# Designing a minibinder against bacterial dihydrofolate reductase

This site on bacterial dihydrofolate reductase posed a problem of mixed chemistry. Exposed leucine, isoleucine and proline side chains lay beside charged residues and loops with open backbone groups. A binder had to cover the nonpolar surface while offering partners to any polar groups it took away from water.

Target sequence: MLLPESDLPHASILVAMTRDRLIGTGTSLPWHLPEDLALFRRLTLGNTVIMGHNTFRSIGSPLAGRANIVLSRTITELEGVLVCHSFAESLGVARELGKPLFFIGGAEVYRQALPVVDTLHISWVKGTFRGDRYFPEIDFGGWQEREVCEFNGFRYVRYQQVTQHIS

The starting design, a helical minibinder of 83 residues: MDENYEEIKELLKALEDDPSALEDYRDIYYFVDNFFVDNDEAFDALIELFIAIQAGDKVSPEEYKRLLKKAQEALEEVYEEQQ

Computed backbone of the complex, before any changes:
């Protein structure tokens, strides 16, 4: 399938991870990357972010200037965010908002997002860190590097899904 | 009491004596992002300081102090605008 969903706004994954796909701990990011923060802000400000409840707790408050959608099976209401009880519901809400949308974690959200996004924004963090949260395995065979920028401590790559048939 | 403002102010004060204090403020990036949501220039002042801390010895003490003062002024200016 190479045609975009006509009703879904542009959908991306945004993630910082190590070569072995480490994305964090249960409470914080294991790195300090000010240029990655600036990139995250530039991409998401004015747009929609979708995250799991554990990621929301790690952030600690809604991200200002963005529409915040939090996925939880059990929580009905959280101040400052839109709570959705399923991935499908979150896509419906995002479609109504009409802004570009970014899946920002955690691992289960990324796993569900991979089949529906056409863009990956990956900050490849340099160095070795320990943690217990990982990005799902991904086959880059269906993705093309479209933009690469080097920063202190990480290499940013924007990937676009390939639109031609590949066997 | 603005929790974002107080946390950023506490960090900047700690950075007066010890640039490595940033390592103790792992959540600061979300406070900075939120507090400066409407002011890119002020946000950039904080980011520039944090980049200088990353650079370590490549940044002179004079330049560090200038960047720290710039960040402190940006914080207070935005805080005053929010009052």
């Amino acid at each position: 399938m190479l045609l975009p969903e006509s009703d879904l706004p542009h959908a991306s994954i945004l993630v910082a991870m190590t070569r072995d796909r480490l994305i964090g701990t249960g409470t914080s990011l294991p790195w300090h990357l000010p240029e990655d923060l600036a990139l995250f802000r530039r991409l998401t400000l004015g747009n929609t972010v979708i995250m799991g409840h554990n990621t929301f707790r790690s952030i600690g408050s809604p991200l200002a200037g963005r529409a915040n959608i939090v996925l939880s099976r059990t929580i009905t209401e959280l101040e400052g965010v839109l709570v959705c009880h399923s991935f499908a519901e979150s896509l419906g809400v995002a479609r109504e908002l009409g802004k570009p949308l970014f899946f920002i974690g955690g691992a289960e959200v990324y796993r569900q997002a991979l089949p529906v996004v056409d863009t990956l924004h990956i900050s490849w963090v340099k160095g070795t860190f320990r943690g217990d949260r990982y990005f799902p395995e991904i086959d880059f065979g269906g993705w093309q590097e479209r933009e690469v920028c080097e920063f202190n401590g990480f290499r940013y790559v924007r990937y676009q899904q390939v639109t031609q048939h590949i066997s | 009491m603005d929790e974002n403002y107080e946390e950023i102010k506490e960090l900047l004060k700690a950075l007066e004596d010890d640039p490595s204090a940033l390592e103790d403020y792992r959540d600061i990036y979300y406070f900075v992002d939120n507090f400066f949501v409407d002011n890119d220039e002020a946000f950039d002042a904080l980011i520039e300081l944090f980049i200088a801390i990353q650079a370590g010895d490549k940044v002179s003490p004079e330049e560090y102090k200038r960047l720290l003062k710039k960040a402190q002024e940006a914080l207070e200016e935005v805080y005053e605008e929010q009052q």

Every structure and outcome here was computed, and none has been tested by experiment. Each mutant was made from the parent sequence, meaning the best design at that point, and was judged against it.

## 1. R26K+F50Y

After R26K+F50Y, the binder showed a large loss in predicted affinity relative to the parent sequence. Its loop residue R26 had donated a hydrogen bond to the backbone of target P30 and rested against target H32, whereas lysine only grazed that stretch. In binder helix 4, tyrosine covered target P34 as F50 had. Either the lost loop contacts or the added hydroxyl could have been costly.

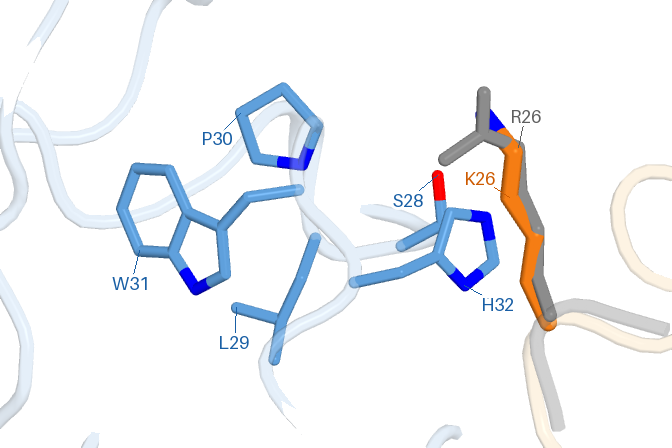
R26K near target S28 through H32, with the old side chain gray, the new one orange and the target's residues blue. These views use one predicted model apiece and draw its polar contacts as dashes; the text goes by what most predictions agree on, which may be fewer bonds.

## 2. R26I+Y29E

The computed verdict on R26I+Y29E was detrimental. Isoleucine made no lasting contact with the target. In binder helix 3, Y29 had spanned target H32, P34 and L37; glutamate hydrogen-bonded to H32 and still reached L37, but left P34. Binder L22 also settled against target H32. A small, charged side chain may have covered this patch less well than a ring, though its effect was not isolated.

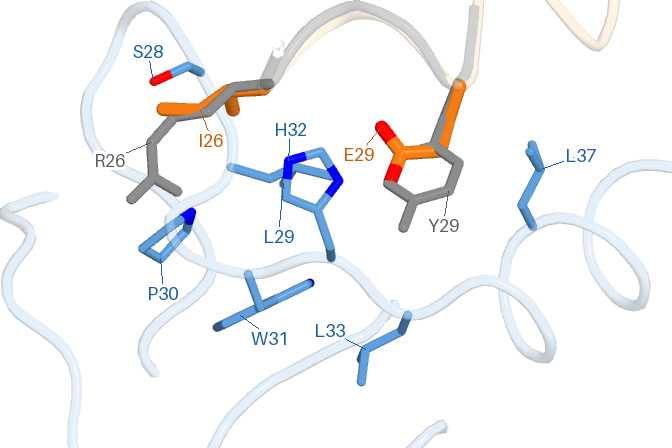
Y29E and R26I, shown with target S28 through L33 and L37.

## 3. D33Y+N39Y

For D33Y+N39Y, the predicted call was greatly reduced binding. D33, in binder helix 3, had formed salt bridges with target R41 and R66. Tyrosine exchanged these for nonpolar contacts with target L37, F40 and L63. Binder loop residue N39 had only a glancing contact to lose, so the likelier cause was depriving two arginines of a shared counter-charge.

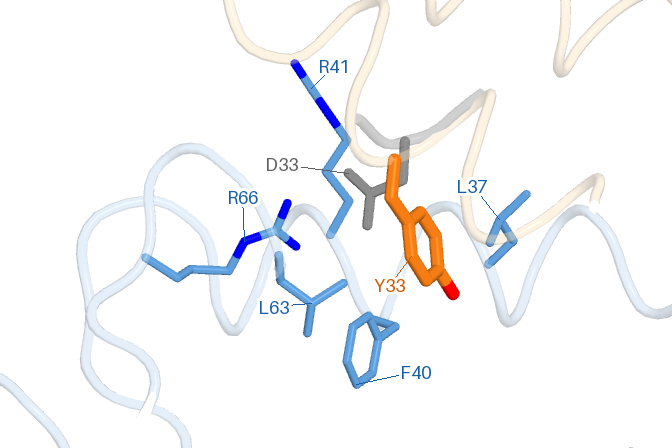
D33Y among target L37, F40, R41, L63 and R66.

## 4. R26N+F36K

Modelled against the target, R26N+F36K gave a large loss in affinity. In the parent sequence, R26 had engaged target P30 and H32, and the backbone of F36 in helix 3 had hydrogen-bonded to target R41. The mutant could not be placed reliably on the target, so there were no new contacts to interpret. Repulsion between the lysine and target R41 was one possibility.

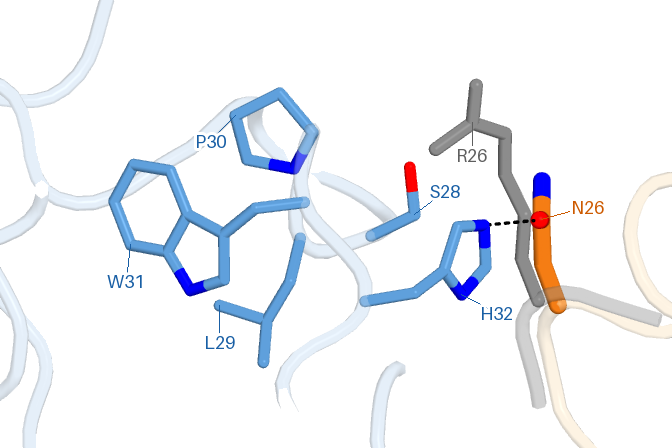
R26N, shown with target S28 through H32.

## 5. E23Y+I51M

In the E23Y+I51M mutant, the predicted interaction with the target was strengthened. E23, in binder helix 2, had scarcely reached target H32, but tyrosine lay against it. In helix 4, methionine kept the contacts of I51 with target P34 and E35, while binder Q54 lost its hydrogen bond to the backbone of target H32. Aromatic packing on the histidine or a better fit by the flexible methionine could have explained the gain. Both swaps were carried forward.

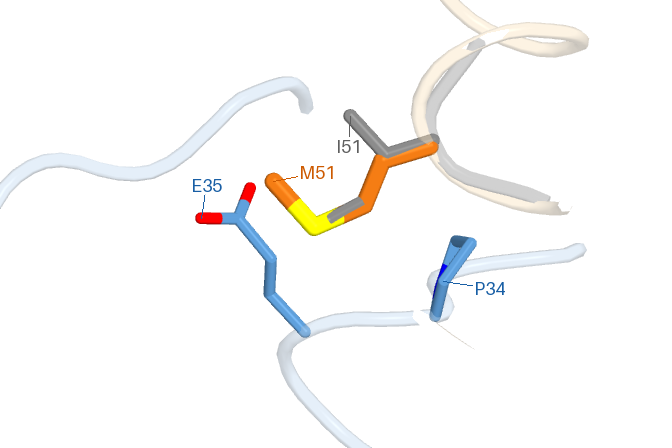
I51M beside target P34 and E35.

## 6. N39D+V59T

After N39D+V59T, predicted affinity was about level with the parent sequence, which was kept. Both swaps lay in binder loops. Aspartate only brushed target R41, as asparagine had, so the added charge formed no salt bridge. Binder position 59 had no stable contact with the target before or after.

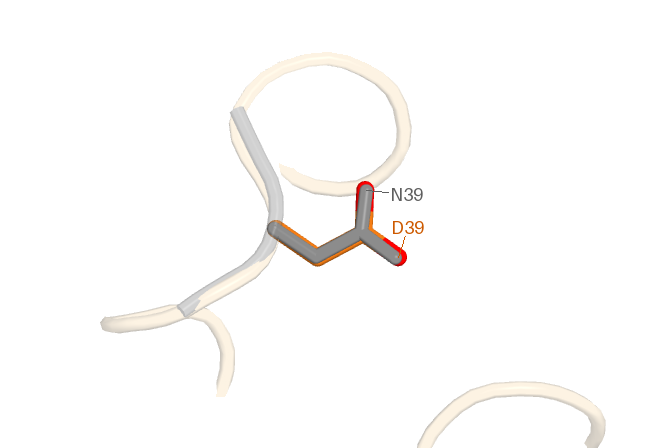
N39D, with no target residue near enough to be drawn.

## 7. N39S+F43V

The N39S+F43V mutant was computed to be strongly detrimental. F43, in binder helix 4, had stretched across target L37, A38 and R41, and valine reached only R41. Serine remained at the fringe of the interface. Other contacts shifted, with binder V32 meeting target L37 and binder I47 meeting target A38, but these apparently could not replace the broad face of the ring.

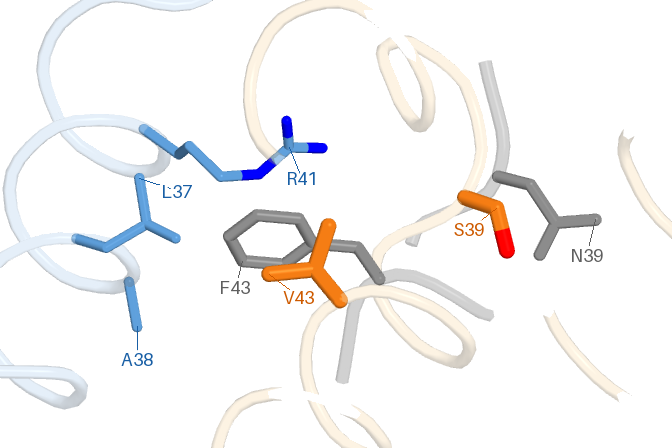
F43V and N39S, shown with target L37, A38 and R41.

## 8. N34L+M51A

The prediction for N34L+M51A was much weaker binding. N34, in binder helix 3, had hydrogen-bonded to target S61 and to the backbone of target P62 and A64. A leucine side chain cannot make such bonds, and this one merely skimmed A64. Alanine at binder position 51 kept target E35 but lost target P34. The polar network was plausibly the greater loss, although both swaps removed contacts.

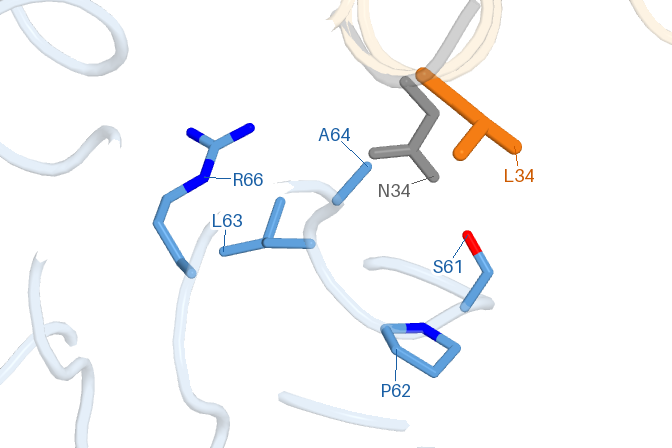
N34L beside target S61, P62, L63, A64 and R66.

## 9. Y25D+R26P

Against the target, Y25D+R26P gave essentially no change in modelled affinity, and neither swap was kept. In the parent sequence, R26 had packed against and hydrogen-bonded to target H32, which binder Y25 touched lightly. Neither new loop residue held any contact. The arginine therefore seemed dispensable in this background, perhaps because binder Y23 also covered the histidine.

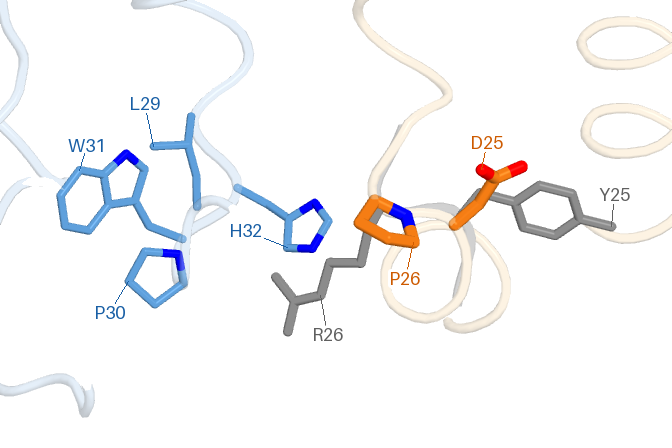
R26P and Y25D, shown with target L29 through H32.

## 10. V37L+Q54V

In V37L+Q54V, the computed interaction was greatly weakened. Leucine in the binder loop preserved the backbone hydrogen bond to target R41 and the packing against target A64, and extended to target G65. Q54, in binder helix 4, had hydrogen-bonded to both the side chain and backbone of target N152; valine lay against target P34 instead. Crowding by leucine or a poorly suited β-branched valine in the helix might have been responsible, but the contacts did not settle it.

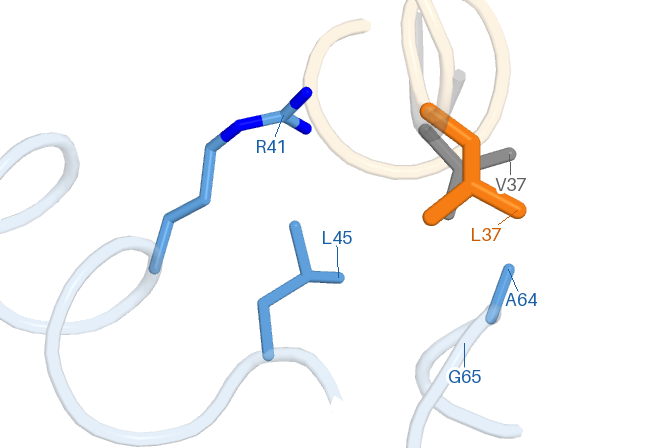
V37L among target R41, L45, A64 and G65.

## 11. Y29S+Q54H

After Y29S+Q54H, the binder lost predicted affinity relative to the parent sequence. Serine retained target L37 but gave up the tyrosine's contacts with target H32 and P34. Histidine left target N152 and only just reached target H32. Two mutants lacking the ring at binder position 29 had now fared worse, which suggested that it mattered, though each carried a second swap.

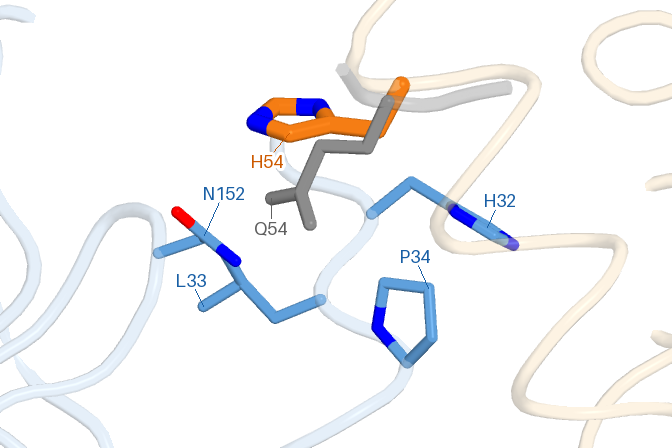
Q54H, shown with target H32, L33, P34 and N152.

## 12. F36Y+N39Q

For F36Y+N39Q, the modelled verdict was severely detrimental. Tyrosine kept the backbone hydrogen bond from binder position 36 to target R41, and glutamine was as marginal to that arginine as N39 had been. The contacts did not explain why two conservative swaps cost so much.

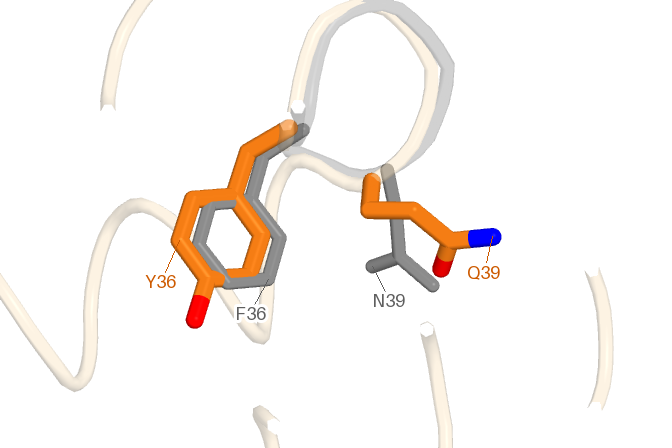
F36Y and N39Q, with no target residue close enough to appear.

## 13. D27F+Y30T

The predicted call on D27F+Y30T was enhanced binding. Binder loop residue D27 had made no persistent contact, whereas phenylalanine lay across target S58, I59 and G60. In binder helix 3, Y30 had packed against target I59 and L63, and threonine instead hydrogen-bonded to the I59 backbone. Binder Y29, N34 and I47 gained contacts with target L33, L63 and A38, respectively, while binder R26 came off target H32.

The swaps may have cooperated, with one ring taking over coverage of the loop as the other gave way to a small polar group. Both entered the parent sequence.

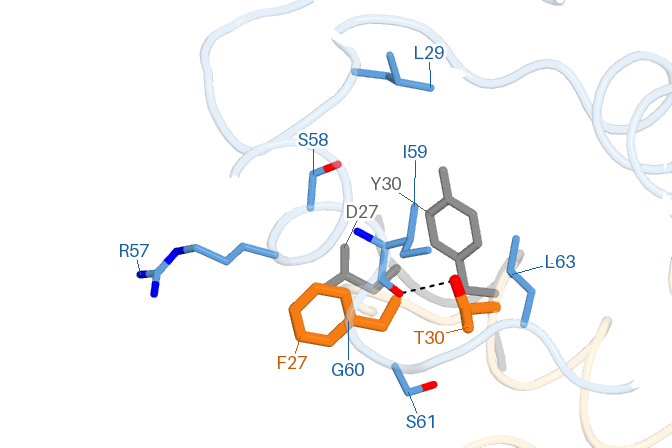
Y30T and D27F, shown with target L29, R57 through S61, and L63.

## 14. N39W+F43Q

Evaluated against the target, N39W+F43Q gave a large loss in predicted affinity. Glutamine made only faint contact with target A38 and R41 and none with target L37, all of which binder F43 had covered. Tryptophan stayed peripheral despite its size. Binder I47 also lost target A38, and binder Q54 loosened its hold on target N152. As with valine earlier, removing the F43 ring seemed the likeliest cause.

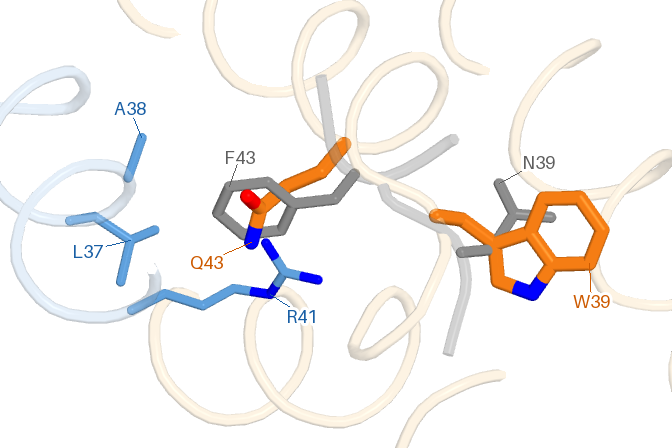
F43Q and N39W, shown with target L37, A38 and R41.

## 15. R26P+Q54E

In R26P+Q54E, the modelled interaction was roughly preserved, and the parent sequence stood. By now binder R26 only grazed target T27 and R57, so little was forfeited when proline made no contact. Glutamate traded the hydrogen bonds to target N152 for packing against target H32 and P34, suggesting that those bonds were replaceable.

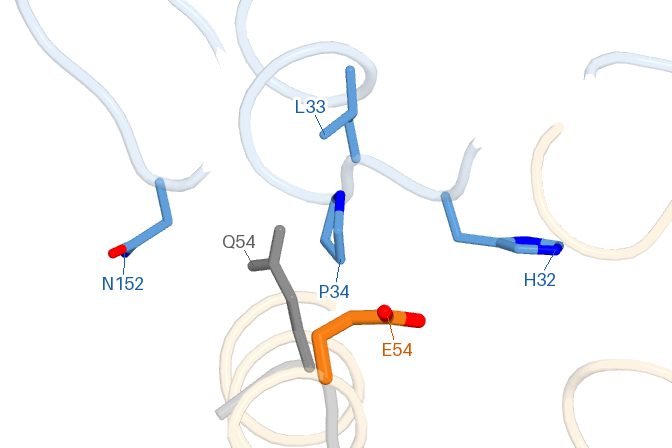
Q54E, shown with target H32, L33, P34 and N152.

## 16. Q54E+K65R

After Q54E+K65R, the binder showed near parity in predicted affinity with the parent sequence, and neither swap was adopted. Glutamate again left target N152 for target H32 and P34. Position 65, in binder helix 5, engaged the target as neither lysine nor arginine. Binder Y29 lost target L33 and binder I47 lost target A38, at no evident cost.

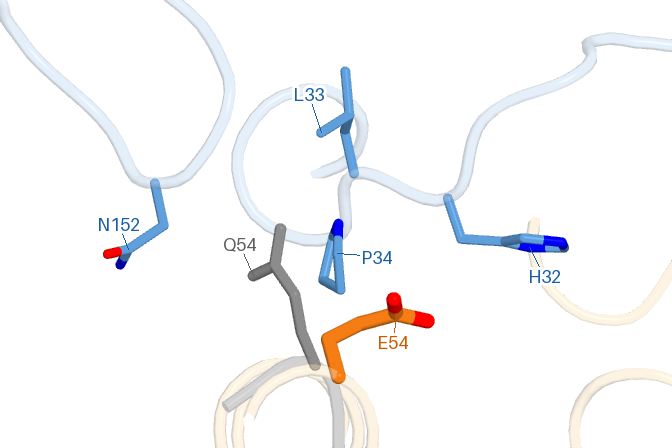
Q54E in this mutant, with target H32, L33, P34 and N152.

## What the target wants from a binder

The best design was mutant 13, which carried E23Y+D27F+Y30T+I51M relative to the start. It was predicted to bind far better than the starting design, and its interface was modelled with confidence.

Final sequence: MDENYEEIKELLKALEDDPSALYDYRFIYTFVDNFFVDNDEAFDALIELFMAIQAGDKVSPEEYKRLLKKAQEALEEVYEEQQ

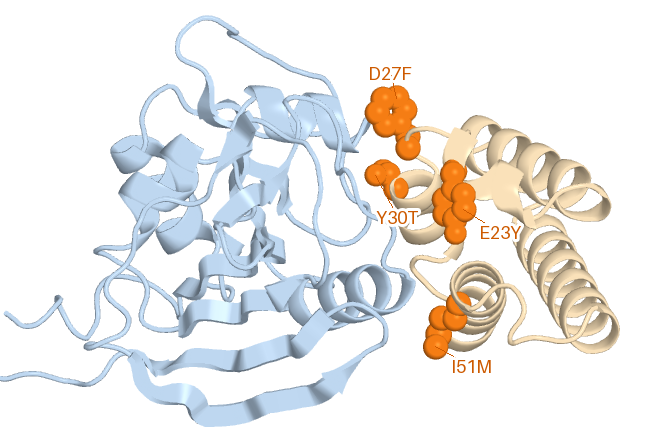
The final complex, with the target pale blue, the binder pale orange and the side chains that differ from the start as orange spheres.

The predictions favored a polar center flanked by broad nonpolar contacts. At the center, a carboxylate at binder position 33 bridged target R41 and R66, with binder D40 and the backbones of F36 and V37 also engaging R41. An amide at binder position 34 supplied hydrogen bonds to the target's S61 to A64 loop.

On one flank, the predictions favored aromatic rings at binder positions 29 and 43 over the target surface from H32 to R41, alongside binder I47, F50 and M51 around target P34. The gains came in pairs: Y23 against target H32 together with M51, and, on the other flank, F27 together with T30 at target I59. Binder positions 25, 26, 59 and 65 tolerated some change, and position 54 accepted glutamate.

The predictions argued against making binder D33 or N34 hydrophobic, or replacing Y29 or F43 with smaller or more polar residues. Even the mild swaps F50Y, F36Y and V37L appeared in mutants with large predicted losses. Because every mutant carried two swaps, these preferences for individual positions remained inferences.